The starting design is a 72-residue minibinder, two helices joined by a loop, that lies across a mostly helical face of an anti-sigma regulatory factor (a Ser/Thr protein kinase) from Stella.

Target sequence: MPAIVLPAEPASVSRLWDWLEVELAHLDLDATRRDAIRLCAEEIATNIVTHAYPDGPAGAQFTVGLDAGPPVALTFEDAGIAFDPTAHQAVPAAGRAEDLDIGGVGIRLVRGFAQGMAYGRAGGTNRLRLTFS

Starting design: MESDLREKLRDEFFKDMMKKVSKFFEPIRELRKKPKNPEDEKKVQKLVKKVRKMALEFLEEHEDEFEELLER

This is the structural model for those sequences.
Amino acid sequence: MPAIVLPAEPASVSRLWDWLEVELAHLDLDATRRDAIRLCAEEIATNIVTHAYPDGPAGAQFTVGLDAGPPVALTFEDAGIAFDPTAHQAVPAAGRAEDLDIGGVGIRLVRGFAQGMAYGRAGGTNRLRLTFS
Amino acid sequence: MESDLREKLRDEFFKDMMKKVSKFFEPIRELRKKPKNPEDEKKVQKLVKKVRKMALEFLEEHEDEFEELLER
Repeated sequence: MPAIVLPAEPASVSRLWDWLEVELAHLDLDATRRDAIRLCAEEIATNIVTHAYPDGPAGAQFTVGLDAGPPVALTFEDAGIAFDPTAHQAVPAAGRAEDLDIGGVGIRLVRGFAQGMAYGRAGGTNRLRLTFS
Repeated sequence: MESDLREKLRDEFFKDMMKKVSKFFEPIRELRKKPKNPEDEKKVQKLVKKVRKMALEFLEEHEDEFEELLER
């Protein structure tokens, strides 16, 4: 199962996109499914780099794995503060979609694009698994 | 048997949503093929925002169907 380790910084989101472009090309997926997978990865990676290290990343890293399936799956691991995106269900009462909080809006999008989402935390590591069928 | 039907309906829902946003992914893919630069990254982020906005609007318009497909 291929995986990439990235610094917890904004530039890593673009690097993750490039890595997925290469790795998803090895799978028998249509372009629509590949686009959805990359968008989900961008949402989750952005949450990690924004929320996981409130005191600054200090050289911290996160890992993204791609499971060829079936089902195709993405896994995200970071050693930041505990942050369960499946527990974040509050949506702002007002405002446009572009004004919504990353945590609430991003998770709703991921639920729309992914078939499943599972979170765990063990040994100081957050782990999130997204499945696509 | 019921789980196979639910999976098919979930896949159809996904495909319908992607019809609303798929046209914005082509420019994103084209920009990502080029060497990285800040101006192209701004264009990509604008396109990603459009995809996010349209996808959220789709989920809101079809909320009852979406909620039903999430039940087991």

The binder's first helix sets Phe14, Met17 and Met18 against target Phe113, and Ile28 and Arg32 against target Trp17. From the second helix, Arg52 forms a salt bridge with target Glu43, while Leu56, Leu59 and Phe66 follow the target helix from Val105 to Gly112.

All structures and outcomes here are computed, with a prediction model's interface score standing in for an experiment. Each variant is made from the incumbent, the best design so far, and compared with it. Mutations always refer to the binder.

## Variant 1: E7N

What happens when Glu7, in the first helix, becomes a neutral asparagine?

Result: The score is essentially unchanged, and the incumbent stays. Glu7 has no lasting contact with the target, whereas Asn7 hydrogen-bonds to target Gln115. The new bond brings no evident gain, perhaps because water serves these polar groups equally well.

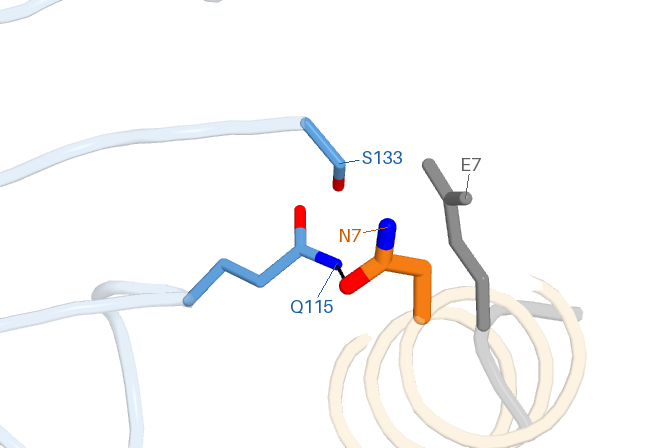
E7N near target Gln115 and Ser133, with the old side chain gray, the new one orange and target residues blue. The close-ups each come from a single predicted structure, whose polar contacts are dashed; some don't hold up in repeat predictions, and the text doesn't count them.

## Variant 2: A55G

How does the design respond when Ala55, in the second helix, loses its methyl group?

Result: It comes out ahead in the prediction, and A55G is kept. Ala55 rests on target Phe113, while glycine only grazes target Leu109. Other binder residues gain contacts: Met17 with target Leu109, Val21 with Phe113 and Val51 with Leu39. Removing the methyl may let these neighbors settle onto the hydrophobic patch.

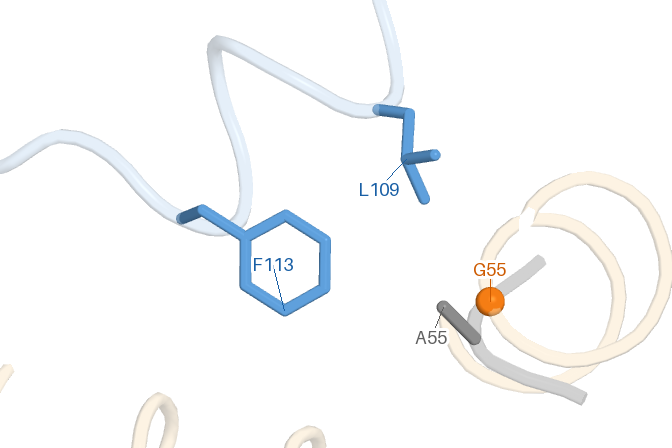
A55G beside target Leu109 and Phe113.

## Variant 3: L69I

Does it matter whether leucine or isoleucine occupies position 69, near the end of the second helix?

Result: The prediction barely separates them, so Leu69 remains. Neither side chain holds a steady contact with the target. Binder Leu56 loses its packing against target Leu109, at no apparent cost.

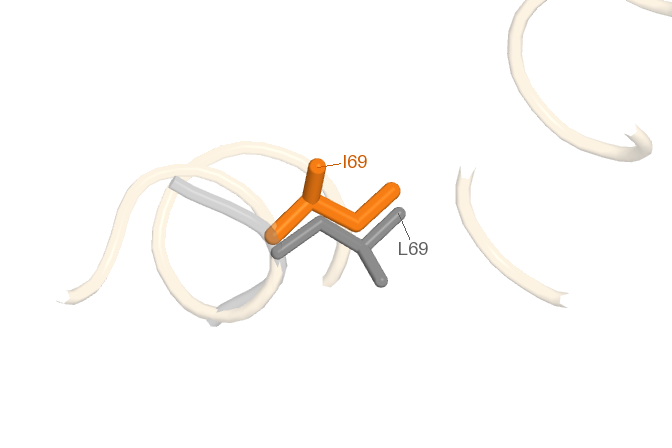
L69I, with no target residue close enough to draw.

## Variant 4: R29D

What does reversing the charge at position 29, in the first helix, do?

Result: The variant is level with the incumbent and is not adopted. Arg29 pairs with target Asp35 but lies near the positive Arg38. Asp29 pairs with that arginine and hydrogen-bonds to target Trp17, yet lies near the negative Glu21. On this mixed surface either charge meets both attraction and repulsion, which may explain the tie.

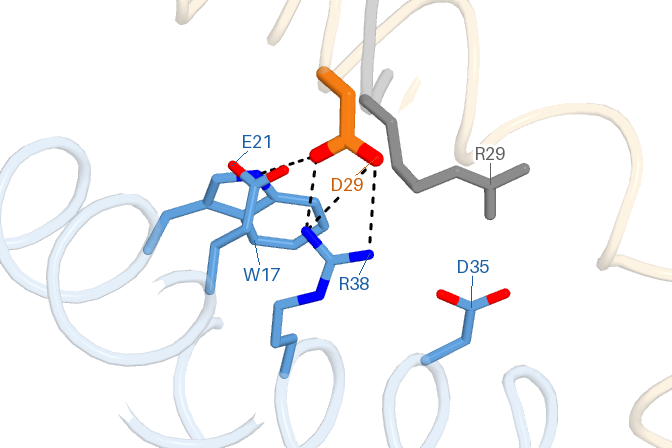
R29D among target Trp17, Glu21, Asp35 and Arg38.

## Variant 5: L56A

What follows from trimming Leu56, in the second helix, to alanine?

Result: The variant is superior by the score and becomes the incumbent. Leucine lies against target Val105, Arg108 and Leu109, whereas alanine just brushes Val105 and Leu109. Meanwhile binder Val48 gains a contact with target Glu42. As at position 55, less bulk may allow a better seating against the target helix.

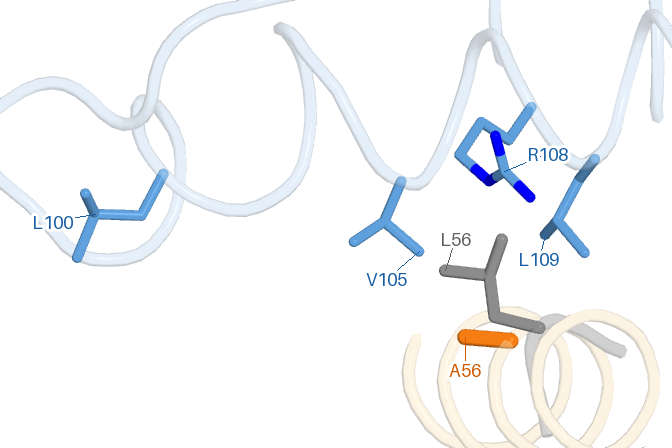
L56A facing target Val105, Arg108 and Leu109.

## Variant 6: L59I

How does isoleucine compare with Leu59, one helical turn further on?

Result: They score about alike, and leucine stays. Leu59 touches target Arg108 and Leu109, while Ile59 keeps only Arg108. Packing against the arginine's long side chain appears sufficient here.

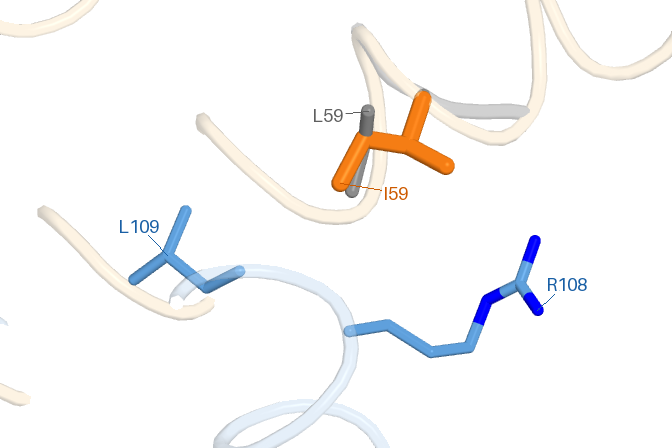
L59I beside target Arg108 and Leu109.

## Variant 7: D11E + R52Y + L70M

What if Asp11 lengthens to glutamate, Arg52 becomes tyrosine and Leu70 becomes methionine?

Result: The variant falls far behind in the prediction and is dropped. Glu11 preserves the salt bridge to target Arg33. Tyr52 hydrogen-bonds to target Glu43 and touches Leu39 and Leu109, but gives up the arginine's salt bridges to Glu43 and Asp101. Met70 has only a glancing contact with target Arg111, where leucine packs, and binder Arg10 loses its hydrogen bond to that residue's backbone. The loss cannot be assigned to one mutation.

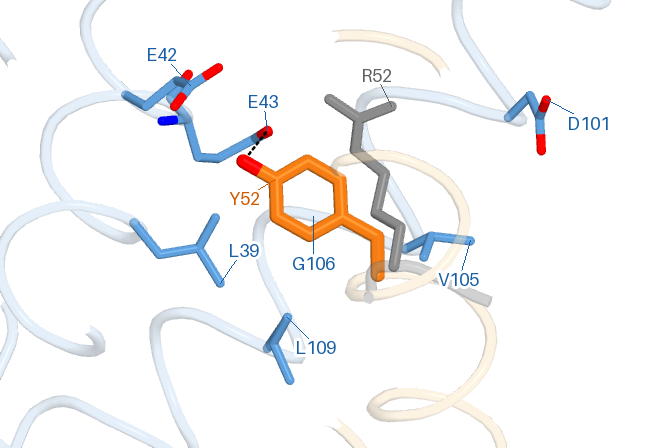
R52Y with target Leu39, Glu43, Asp101 and Leu109.

## Variant 8: E7D + R52V + L59I

How does the design fare with valine at 52, aspartate at 7 and isoleucine at 59?

Result: It ties with the incumbent, which is retained. Asp7 skims target Gln115 much as glutamate does, and Ile59 again touches only target Arg108. Val52 sits against target Glu43, Val105 and Leu109 without either salt bridge. In this combination, at least, position 52 can do without a positive charge.

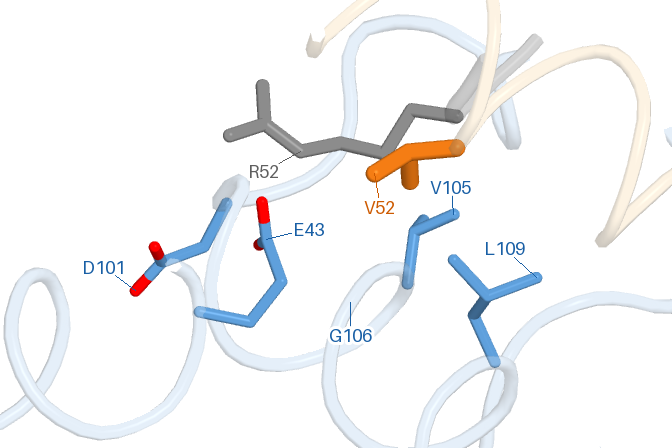
R52V near target Glu43, Asp101, Val105 and Leu109.

## Variant 9: F14W + R32L + K36H

What comes of tryptophan at 14 and leucine at 32, in the first helix, plus histidine at 36 in the loop?

Result: The variant is far inferior by the score and is discarded. The model cannot place it reliably, so only the old contacts are informative. Phe14 fits against target Thr32, Arg33, Ala36 and Phe113, where tryptophan might be crowded. Binder Arg32 and Lys36 form salt bridges with target Glu42 and Asp18, respectively, which leucine and a mostly neutral histidine would be unlikely to replace. Any of these could contribute.

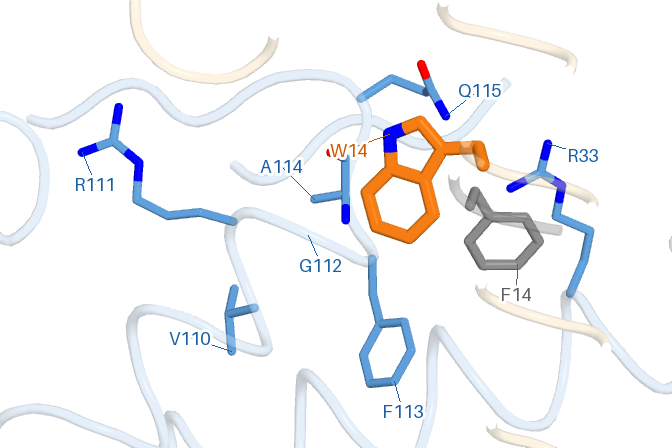
F14W, laid onto the earlier design's pose, near target Arg33, Phe113 and Gln115.

## Variant 10: F14I + R29D

What happens when Phe14 becomes isoleucine alongside the charge reversal at 29?

Result: The pair comes out ahead in the prediction, and both are carried forward. Ile14 keeps target Phe113 and adds Gln115, but leaves Thr32, Arg33 and Ala36. Asp29 again engages target Trp17 and Arg38. Binder Met18 gains target Asp35 and Ala36, and binder Phe25 gains Trp17. The earlier tie for R29D points toward F14I or the pairing, although that test preceded L56A.

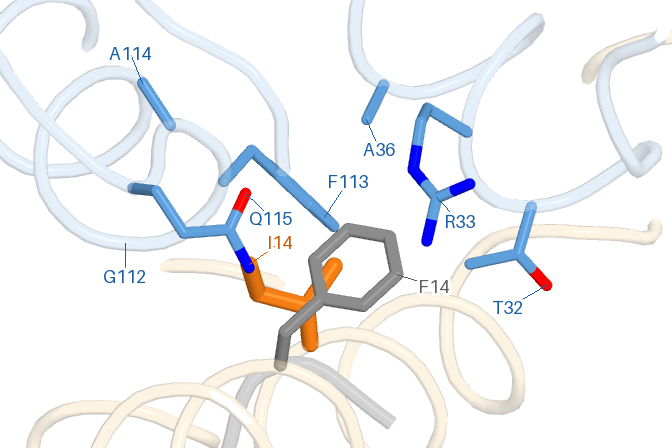
F14I with target Thr32, Arg33, Ala36, Phe113 and Gln115.

## Variant 11: R52Y

What does tyrosine at 52 do by itself?

Result: It is inferior by the score, so arginine stays. Tyr52 hydrogen-bonds to both the side chain and backbone of target Glu43, and adds packing against Leu39 and Ile102. These contacts do not make up for the change. The salt bridge to Glu43 is gone, but since valine was tolerated, the fit of the rigid ring may matter more than the missing charge.

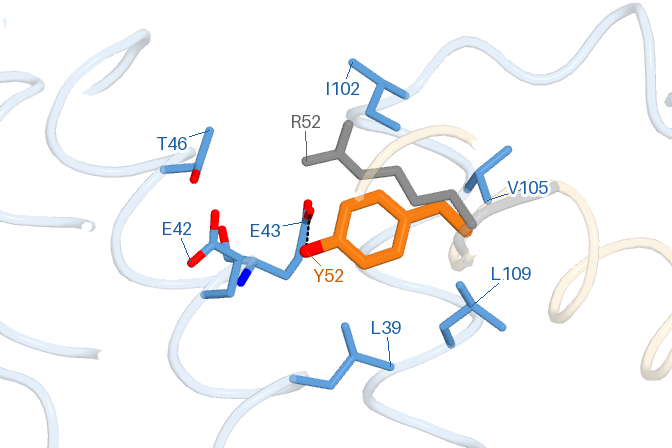
R52Y near target Leu39, Glu43, Ile102 and Leu109.

## Variant 12: R32M

Can methionine, also long and flexible, stand in for Arg32 in the first helix?

Result: The variant lands far behind in the prediction and is rejected. No trustworthy placement emerges. Arg32 lies along target Ser14 and Trp17 and ends in a salt bridge with Glu42. Methionine could mimic the packing but not the charge. This suggests that the arginine anchors the binder, and that R32L could account for variant 9.

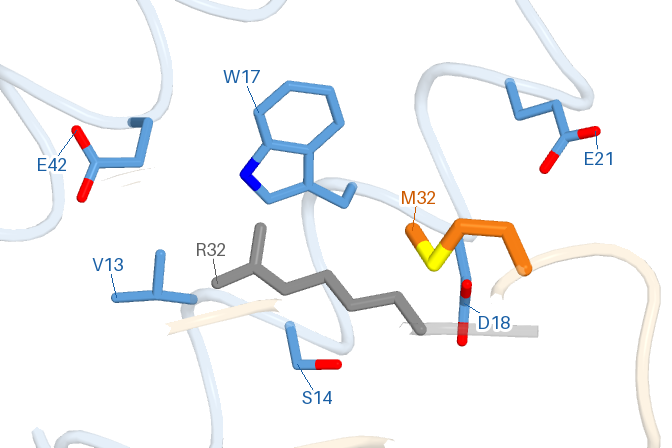
R32M among target Ser14, Trp17 and Glu42.

## Variant 13: V51I

What is the effect of one more carbon on Val51, in the second helix?

Result: Isoleucine is superior by the score, giving a new incumbent. Both side chains rest on target Leu39, so the contacts alone do not explain the gain. The larger one plausibly fills this hydrophobic junction more snugly.

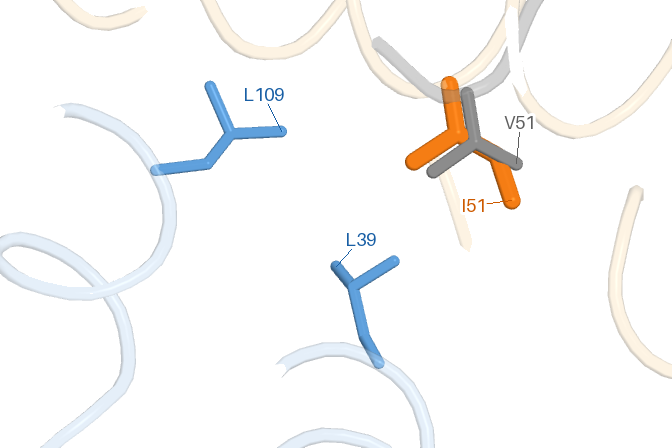
V51I beside target Leu39 and Leu109.

## Variant 14: R52Y

How does tyrosine at 52 fare with Ile51 next door?

Result: It is far inferior by the score, and the incumbent stands. Tyr52 again replaces the salt bridge to target Glu43 with a hydrogen bond. It keeps target Leu109 but loses Val105. The neighboring isoleucine may leave the ring fewer ways to settle, though the contacts do not establish this.

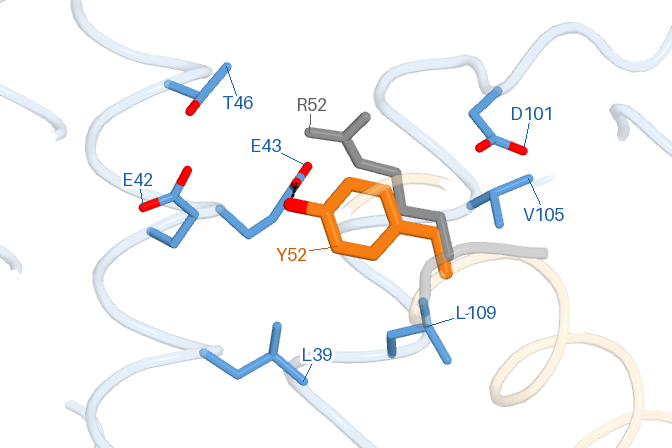
R52Y with target Glu43, Val105 and Leu109.

## Variant 15: M17F + K36W + R52Y

What if that tyrosine arrives with phenylalanine at 17, in the first helix, and tryptophan at 36, in the loop?

Result: The trio comes out ahead in the prediction, and all three are kept. Phe17 spans target Leu109 and Phe113, where methionine touches Gly112 and Phe113. Trp36 rests on target Ala11, giving up lysine's bonds to Ser14 and Asp18. Tyr52 still hydrogen-bonds to target Glu43, but now packs against Gly106 instead of Leu109. Binder Arg10 shifts a backbone hydrogen bond from target Arg111 to Gly112.

Because tyrosine alone scores poorly on the same incumbent, the gain depends on M17F, K36W or both. They may outweigh its cost or change how it fits.

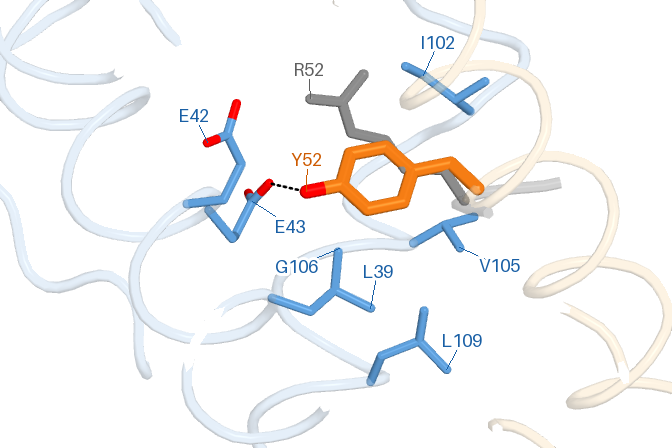
R52Y near target Glu43, Gly106 and Leu109.

## Variant 16: D29W + Y52W + A56L

What happens with tryptophans at 29 and 52 and leucine restored at 56?

Result: The prediction puts this variant far behind, and none of it is adopted. Trp29 leans on target Trp17 but forfeits the hydrogen bond to it and the salt bridge to Arg38. Binder Lys33 also loses its salt bridge to target Glu21. Trp52 keeps a hydrogen bond to target Glu43 and spreads over Leu39, Ile102 and Leu109, while Leu56 presses on target Val105. Lost charge pairs and excess bulk are both plausible causes, and they cannot be separated here.

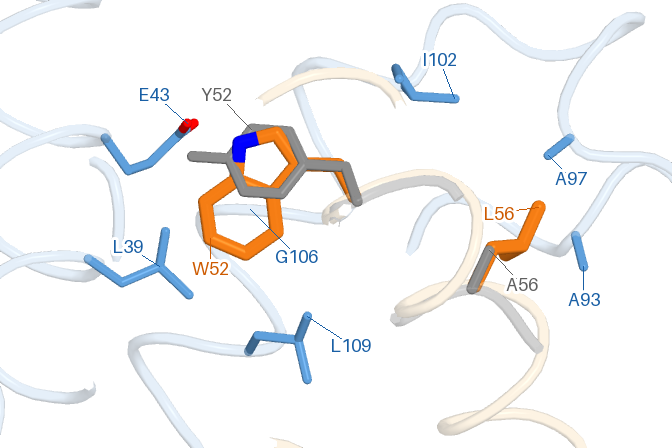
Y52W + A56L with target Leu39, Glu43, Ile102, Gly106 and Leu109.

## The final design

The best design is variant 15, carrying F14I + M17F + R29D + K36W + V51I + R52Y + A55G + L56A. It is far superior to the start by the score, and its interface is predicted with confidence.

Final sequence: MESDLREKLRDEFIKDFMKKVSKFFEPIDELRKKPWNPEDEKKVQKLVKKIYKMGAEFLEEHEDEFEELLER

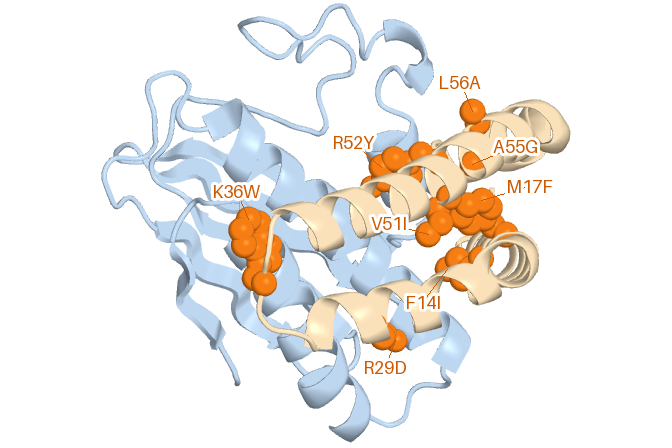
The final complex, with the target pale blue, the binder pale orange and side chains that differ from the start as orange spheres.

## What this target wants

The predictions favor hydrophobic cover over target Phe113, Leu109 and Leu39, supplied by binder Phe13, Ile14, Phe17, Met18 and Ile51. Of these, only Ile51 is shown to help on its own. Facing the target helix around Val105 and Leu109, they favor small residues: glycine at binder position 55 and alanine at 56.

Around target Trp17, the predictions favor keeping binder Arg32, which combines packing with a salt bridge to target Glu42. Binder Phe25 and Ile28 add hydrophobic contact, and Asp29 pairs with target Arg38, though arginine at 29 scores similarly. At the other end, binder Arg10 hydrogen-bonds to the target backbone at Gly112 and Ala114, a role no variant tests directly.

Binder position 52, opposite target Glu43, depends on context. Arginine outscores tyrosine in single swaps, and tyrosine comes out ahead only in the company of Phe17 and Trp36. The modest changes tried at binder positions 7, 59 and 69 make little difference.

The predictions argue against an uncharged residue at 32, against enlarging 29, 52 and 56 together, and against assuming that a side chain with more contacts makes a better design.